Point mutants of a minibinder against a Succinivibrio acyl-CoA thioester hydrolase

A loop phenylalanine, set among aliphatic and charged side chains, distinguishes this site on the acyl-CoA thioester hydrolase of Succinivibrio. The binder is a helical miniprotein of 92 residues.

Target sequence: MYRKPEFIISHESIIPISFHDTDAMRIVWHGNYIKFFELAREDMFNAFDFGYDMMKKHIFAMPIIECACKYRKPLKVTDKCARVVSMMTQCEGKIEIHYEVYALNSDELCAYGHTAQVMIDARTSELLFATPKPLLEAIEAFRVKKENE

Starting binder: SSDMLDELLDFIAVLAKKLRAKGVESEELRRIGRMAYRIFEEESGGRFEISDGEFERAARRVVRQLKREGVADESITVEDIERQIARMREYR

Modelled complex:
């Protein structure tokens, strides 16, 4: 049974479903949910002003080390968009994000899952083990901003 | 037994959060992470998996070393870290 995790910050993304995301039955192919997770995660990082340019500036990368997806109700091209709720549950040492996937105008859960990322030095590929302070500061600023809304 | 890297990263994530709350800076946390990795590798014999007993010994060695260094105090215990790890895993 799915249970929504406690989270530090959350973000909602609207991701168009193209016919290229679907199989011959016009049902979203299961692998493209991982793409939806990636797009939602990128949107979330951009929302707290820590996108690609900030990672480049601070000379680290964030490779994925784990992803999982559970499928409950298929999305179809006729749903037009996936509405993805991203919830960051851990940001020290590694980044853990959980995702809920809905059709655009529905509260019925279609899929859920999570990803985990580590941070590595972009020059040496060495694991950092501790999250870079600029990233932690950006996450905290976003959390405070959301609390005041 | 469980994957050694998964066990190590969850342990470090909880430990680093606790130490940062006590004022430990990022550079020191990175050193601590490298030390923990070395200890976990030693206890697991360099294998990809780590048993519960090996984990317990590794975790206790890390915490003991941090106490000797003055970085951790008595509020930091393996038992509490294990509880936090278990809570994290409920959602996976």
């Amino acid at each position: 049974m799915y249970r929504k995790p406690e989270f530090i910050i959350s973000h909602e993304s609207i991701i168009p479903i193209s016919f290229h995301d679907t199989d011959a039955m016009r049902i979203v192919w299961h692998g493209n949910y991982i793409k939806f997770f990636e797009l939602a995660r990128e949107d979330m990082f951009n929302a707290f002003d820590f996108g690609y340019d900030m990672m480049k500036k601070h000379i680290f990368a964030m490779p994925i080390i784990e992803c999982a997806c559970k499928y409950r109700k298929p999305l179809k091209v006729t749903d037009k968009c996936a509405r993805v709720v991203s919830m960051m549950t851990q940001c020290e040492g590694k980044i853990e994000i959980h995702y809920e996937v809905y059709a655009l105008n529905s509260d019925e859960l279609c899929a859920y899952g999570h990803t985990a990322q580590v941070m590595i030095d972009a020059r040496t590929s060495e694991l950092l083990f501790a999250t870079p302070k600029p990233l932690l500061e950006a996450i905290e600023a976003f959390r405070v901003k959301k609390e005041n809304e | 037994s469980s994957d050694m890297l998964d066990e190590l990263l969850d342990f470090i994530a909880v430990l680093a959060k606790k130490l940062r709350a006590k004022g430990v800076e990022s550079e020191e946390l990175r050193r601590i992470g490298r030390m923990a990795y070395r200890i976990f590798e030693e206890e697991s014999g360099g294998r990809f998996e780590i048993s519960d007993g090996e984990f317990e010994r590794a975790a206790r060695r890390v915490v003991r070393q941090l106490k000797r260094e003055g970085v951790a105090d008595e509020s930091i215990t393996v038992e509490d870290i294990e509880r936090q790890i278990a809570r994290m895993r409920e959602y996976r």

At the start, binder helices 1 and 2 both meet this residue, Phe129. Helix 1 also forms salt bridges with target Glu92 and Lys94, while the binder's C-terminal tail reaches target Arg3 and Glu96. All structures and effects on binding come from computed models of the complex, not from measurement. Each mutant is made from and compared with the parent, the best design up to that point.

(1) R92E leaves predicted affinity about unchanged. Binder Arg92 pairs with target Glu96 but lies near the positive Lys94. Glutamate gives up the salt bridge and trades one like-charge neighbour for another, Glu96, suggesting that charge at this terminal position matters little. The parent is kept.

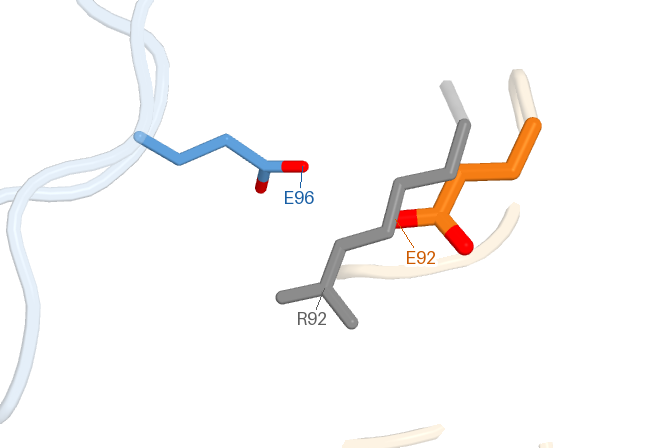
R92E near target Glu96, with the old binder laid onto the new pose, the old side chain gray, the new one orange and the target blue. Only one of the repeated predictions is pictured each time, with dashes for its possible hydrogen bonds; some don't hold up in repeat predictions, and the text doesn't count them.

(2) The R92M mutant is predicted to bind about as strongly as the parent, which stays. Methionine only grazes target Glu96, and removing both the salt bridge and the repulsion from Lys94 may balance out.

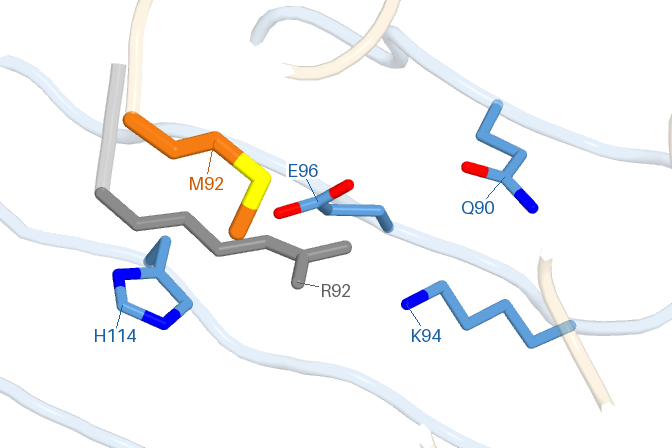
R92M with target Gln90, Lys94, Glu96 and His114.

(3) After G33S, modelled affinity is lower. Gly33 in binder helix 2 scarcely reaches target Phe129, whereas serine rests against it. Helix 1 gains contacts, but binder Leu29, Arg30 and Arg34 lose theirs with target Ala130, Leu128 and Phe129, respectively. Even a small side chain appears to push helix 2 off the loop, and the mutation is dropped.

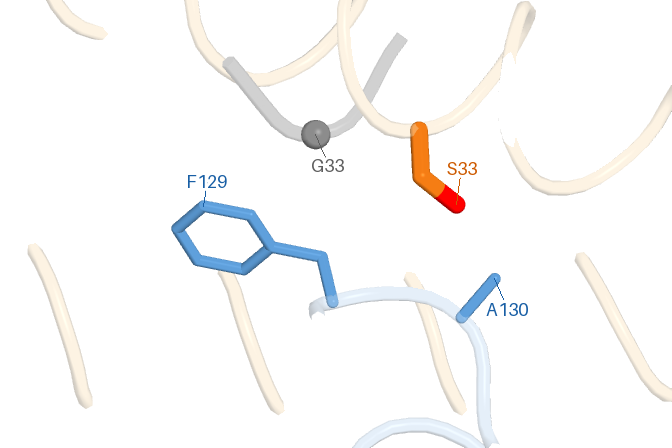
G33S with target Phe129 and Ala130.

(4) A13R makes for a far worse binder in the prediction and is discarded. Ala13 in binder helix 1 lightly contacts target Gln90 and Glu92. With arginine the complex cannot be modelled reliably, so a lack of room is plausible, but there are no contacts to confirm it.

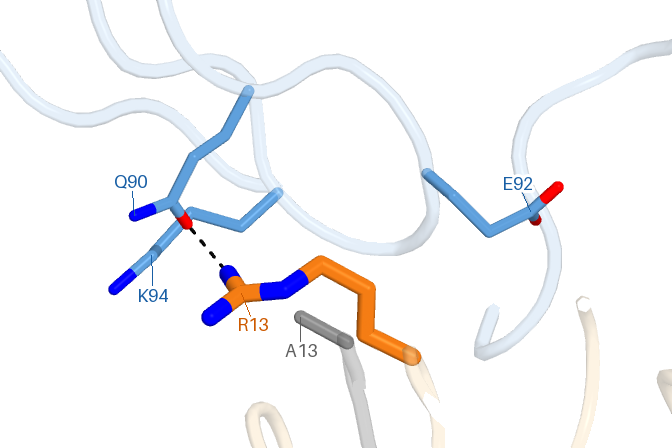
A13R with target Gln90, Glu92 and Lys94.

(5) M88T has little effect on computed affinity and is not retained. Met88 in binder helix 4 lies against target Gln90, which the shorter threonine only brushes. This contact seems to contribute little.

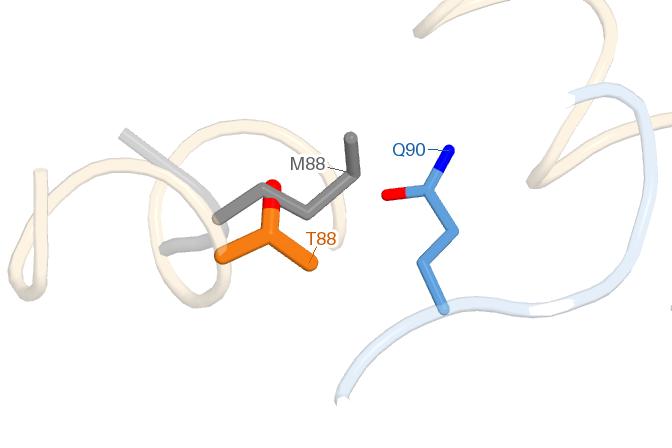
M88T with target Gln90.

(6) The G33V mutant is expected to bind far less strongly than the parent and is set aside. Valine sits against target Phe129, as binder Leu8 and Leu9 now do, but binder Arg30 and Arg34 again lose their hold on the loop. A branched side chain probably crowds this spot more than serine does.

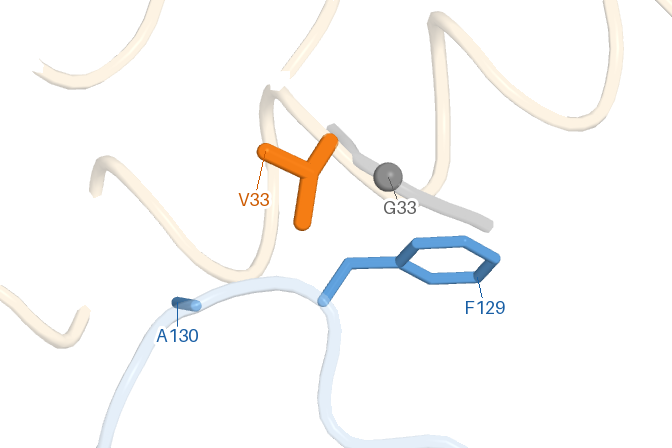
G33V with target Phe129 and Ala130.

(7) After L9G, predicted affinity is lower, and the parent stands. Leu9 in binder helix 1 covers target Val118, while glycine makes only glancing contacts. Binder Asp6 gains a salt bridge to target Lys94, but binder Asp10 nears the like-charged target Glu96, and packing at target Leu128, Ala130 and Leu136 is lost. Nonpolar bulk here likely helps seat both helices.

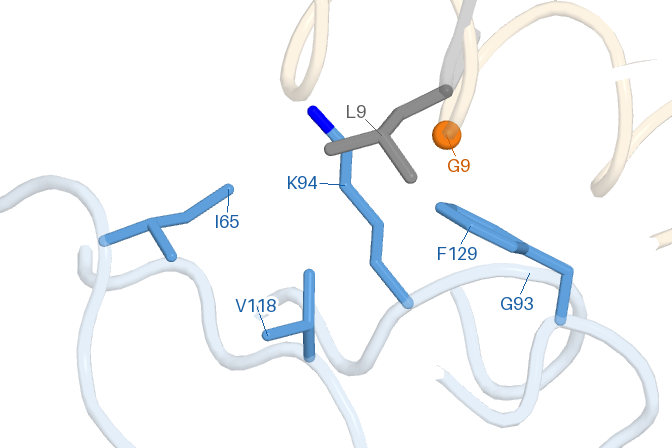
L9G with target Ile65, Lys94, Val118 and Phe129.

(8) Y37F gives a binder of much the same predicted strength and is not carried forward. Either ring on binder helix 2 meets target Phe129, so the hydroxyl appears dispensable. Binder Leu29 loses contact with target Ala130 at no evident cost.

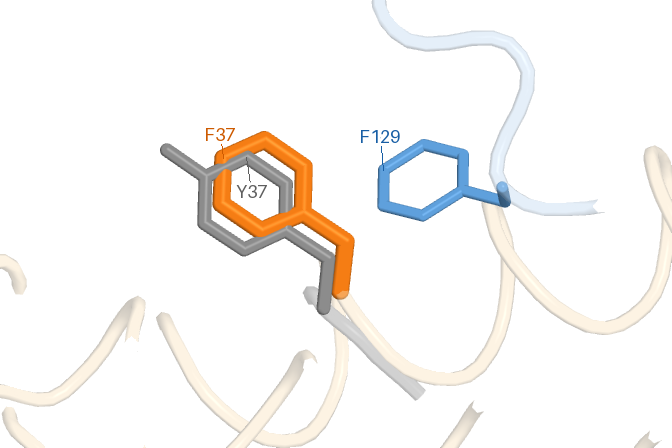
Y37F with target Phe129.

(9) I12M raises predicted affinity. Both residues contact target Phe129 from binder helix 1, but the flexible, unbranched methionine may fit the ring better. Binder Leu8 now meets Phe129 and binder Arg92 rests against target Glu96, while binder Arg34 and Tyr91 lose target Phe129 and Pro5, respectively. This mixed exchange does not by itself explain the gain. The mutant becomes the parent.

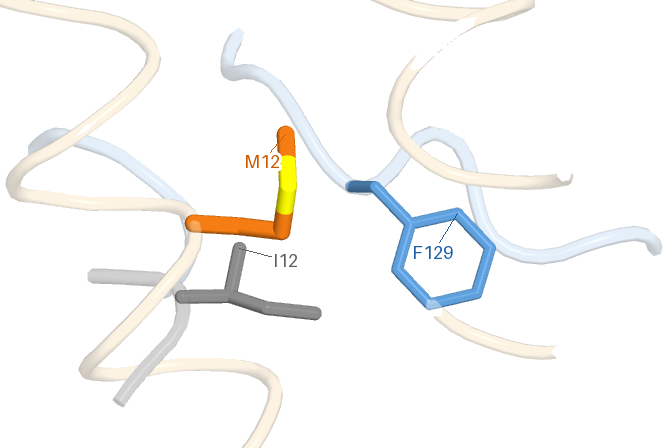
I12M with target Phe129.

(10) The S26F mutant is predicted to bind more strongly than the parent. Ser26 in binder helix 2 only skims target Lys133, whereas phenylalanine lies across target Ala130, Thr131 and Pro132, probably burying loop surface that serine leaves open. Binder Arg30 also gains salt bridges to target Asp121 and Glu126, and binder Leu5 reaches target Phe129. S26F joins I12M in the parent.

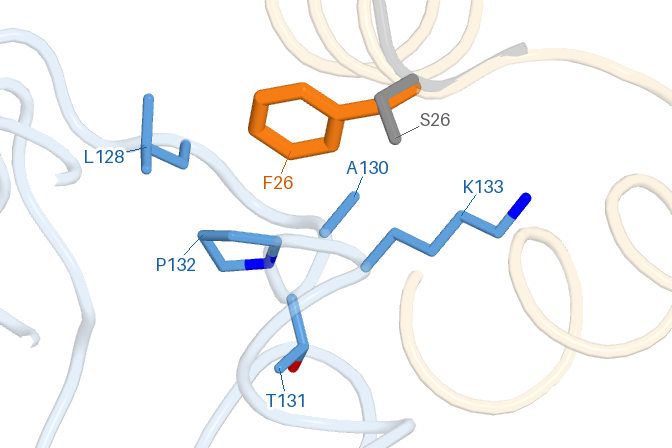
S26F with target Ala130, Thr131, Pro132 and Lys133.

(11) After R92E in this parent, computed affinity is about the same. Arginine near target Lys94 gives way to glutamate near target Glu96, apparently exchanging one repulsion for another. The binder keeps its arginine.

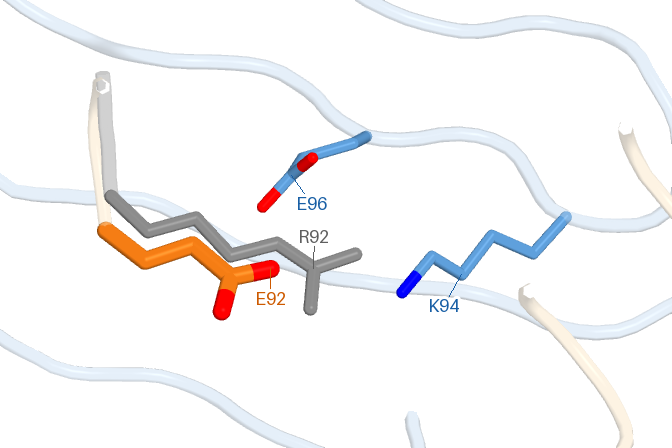
R92E with target Lys94 and Glu96.

(12) L9I makes for a better binder in the model. Leucine contacts target Val118 and Phe129; isoleucine keeps Val118 and meets Lys94 and Leu127 in place of the ring. Branching nearer the backbone may suit this patch while preserving the bulk that glycine lacks. Several other contacts come and go, with a salt bridge from binder Arg92 to target Glu66 among the gains. L9I enters the parent.

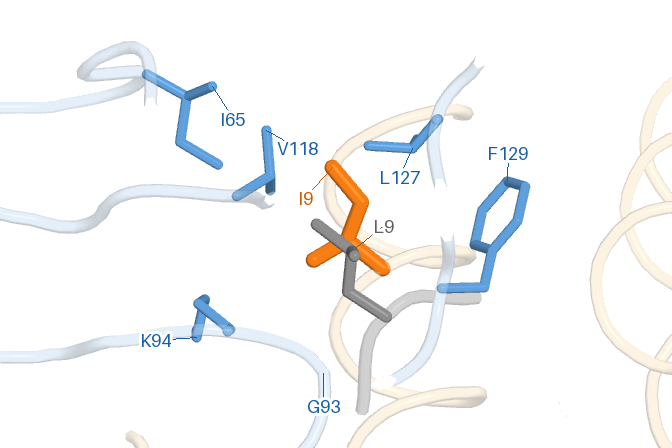
L9I with target Lys94, Val118, Leu127 and Phe129.

(13) R30Y lowers predicted affinity. Arg30 in binder helix 2 lies along target Leu128 and forms salt bridges with Asp121 and Glu126. Tyrosine preserves the packing and hydrogen-bonds to Glu126, but a neutral hydroxyl is probably a poor substitute for a positive charge beside these carboxylates. Arginine stays.

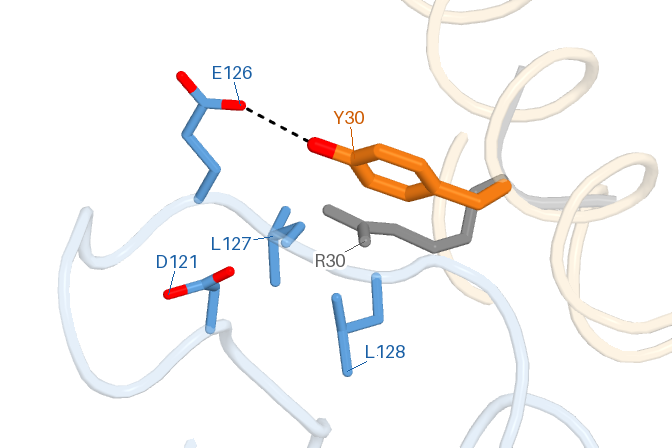
R30Y with target Asp121, Glu126 and Leu128.

(14) The A16W mutant is expected to bind far more weakly than the parent and is dropped. Ala16 in binder helix 1 sits against target Glu92, and tryptophan extends also to Ala130, Thr131 and Leu136. However, binder Arg20 loses its hydrogen bond to the target Thr131 backbone, and binder Ile9 and Leu29 lose target Leu127 and Ala130, respectively. The indole seems to wedge the surfaces apart.

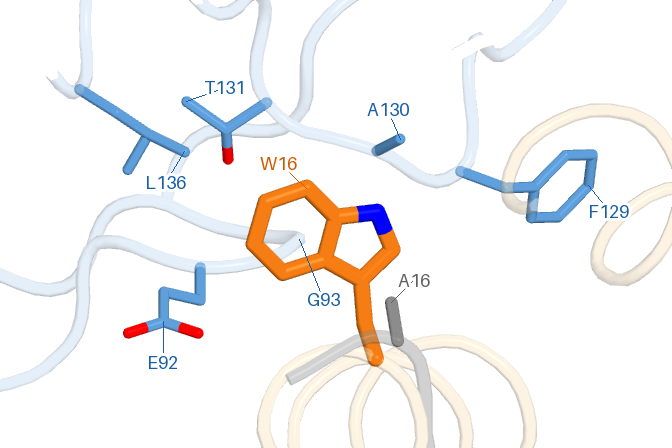
A16W with target Glu92, Ala130, Thr131 and Leu136.

(15) After A13K, modelled affinity is far lower, and alanine is kept. Binder Ala13 lies just within reach of target Gln90, Glu92, Gly93 and Lys94. Lysine, like arginine, yields no dependable placement of the binder, so size, charge or both could be responsible.

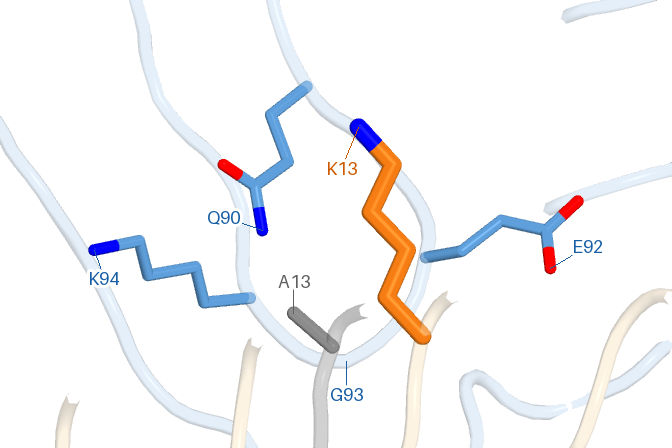
A13K with target Gln90, Glu92, Gly93 and Lys94.

(16) G33E gives a far worse predicted binder and is not retained. With glutamate replacing the glycine beside target Phe129, the binding mode is too uncertain to read contacts from. Crowding would agree with the serine and valine results, and burying a charge may add to the cost.

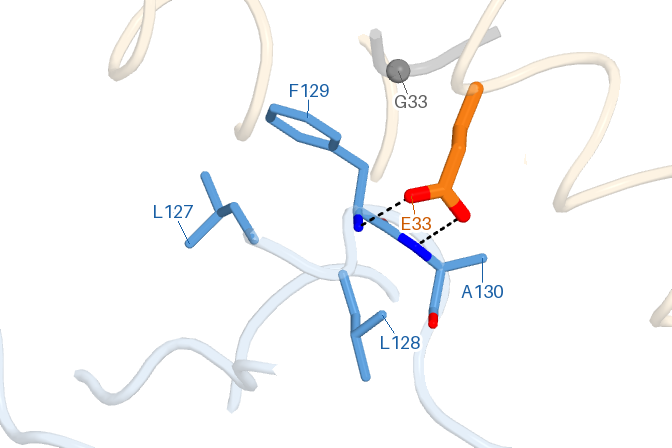
G33E with target Leu127, Leu128, Phe129 and Ala130.

(17) M88A keeps predicted affinity roughly level, and the parent remains. Alanine gives up methionine's packing against target Gln90 and only brushes that residue and Glu96. As with threonine, the result suggests a peripheral position.

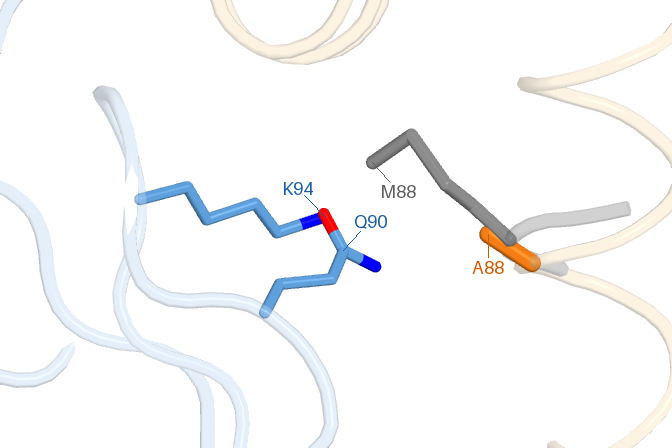
M88A with target Gln90 and Lys94.

The best design overall is L9I+I12M+S26F. It has a confidently modelled interface and is predicted to bind far better than the starting binder.

Final binder: SSDMLDELIDFMAVLAKKLRAKGVEFEELRRIGRMAYRIFEEESGGRFEISDGEFERAARRVVRQLKREGVADESITVEDIERQIARMREYR

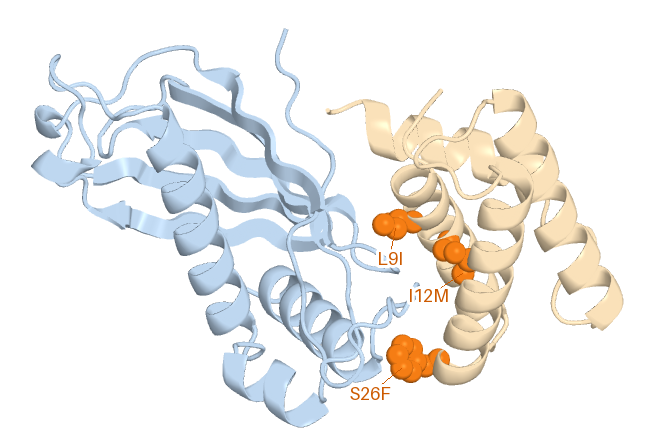
The final complex, with the target pale blue, the binder pale orange and the side chains of L9I+I12M+S26F as orange spheres.

The predictions favor a binder whose helices 1 and 2 fit closely around the target loop bearing Phe129. Binder Leu8, Met12 and an aromatic residue at position 37 meet the ring. Position 9 favors a branched aliphatic side chain against target Val118, with isoleucine the best of those tried, and position 26 favors phenylalanine over serine along target Ala130 to Pro132. Complementary charges border this core: binder Arg30 pairs with target Asp121 and Glu126, and binder Asp10 and Arg20, neither varied here, pair with target Lys94 and Glu92, respectively.

The predictions disfavor added bulk where the helices approach the target. Binder position 33 does best as glycine and positions 13 and 16 as alanine, even where a larger residue makes new contacts. Removing the side chain at position 9 or replacing the arginine at position 30 with tyrosine is also unfavorable, whereas positions 88 and 92 tolerate every substitution tried.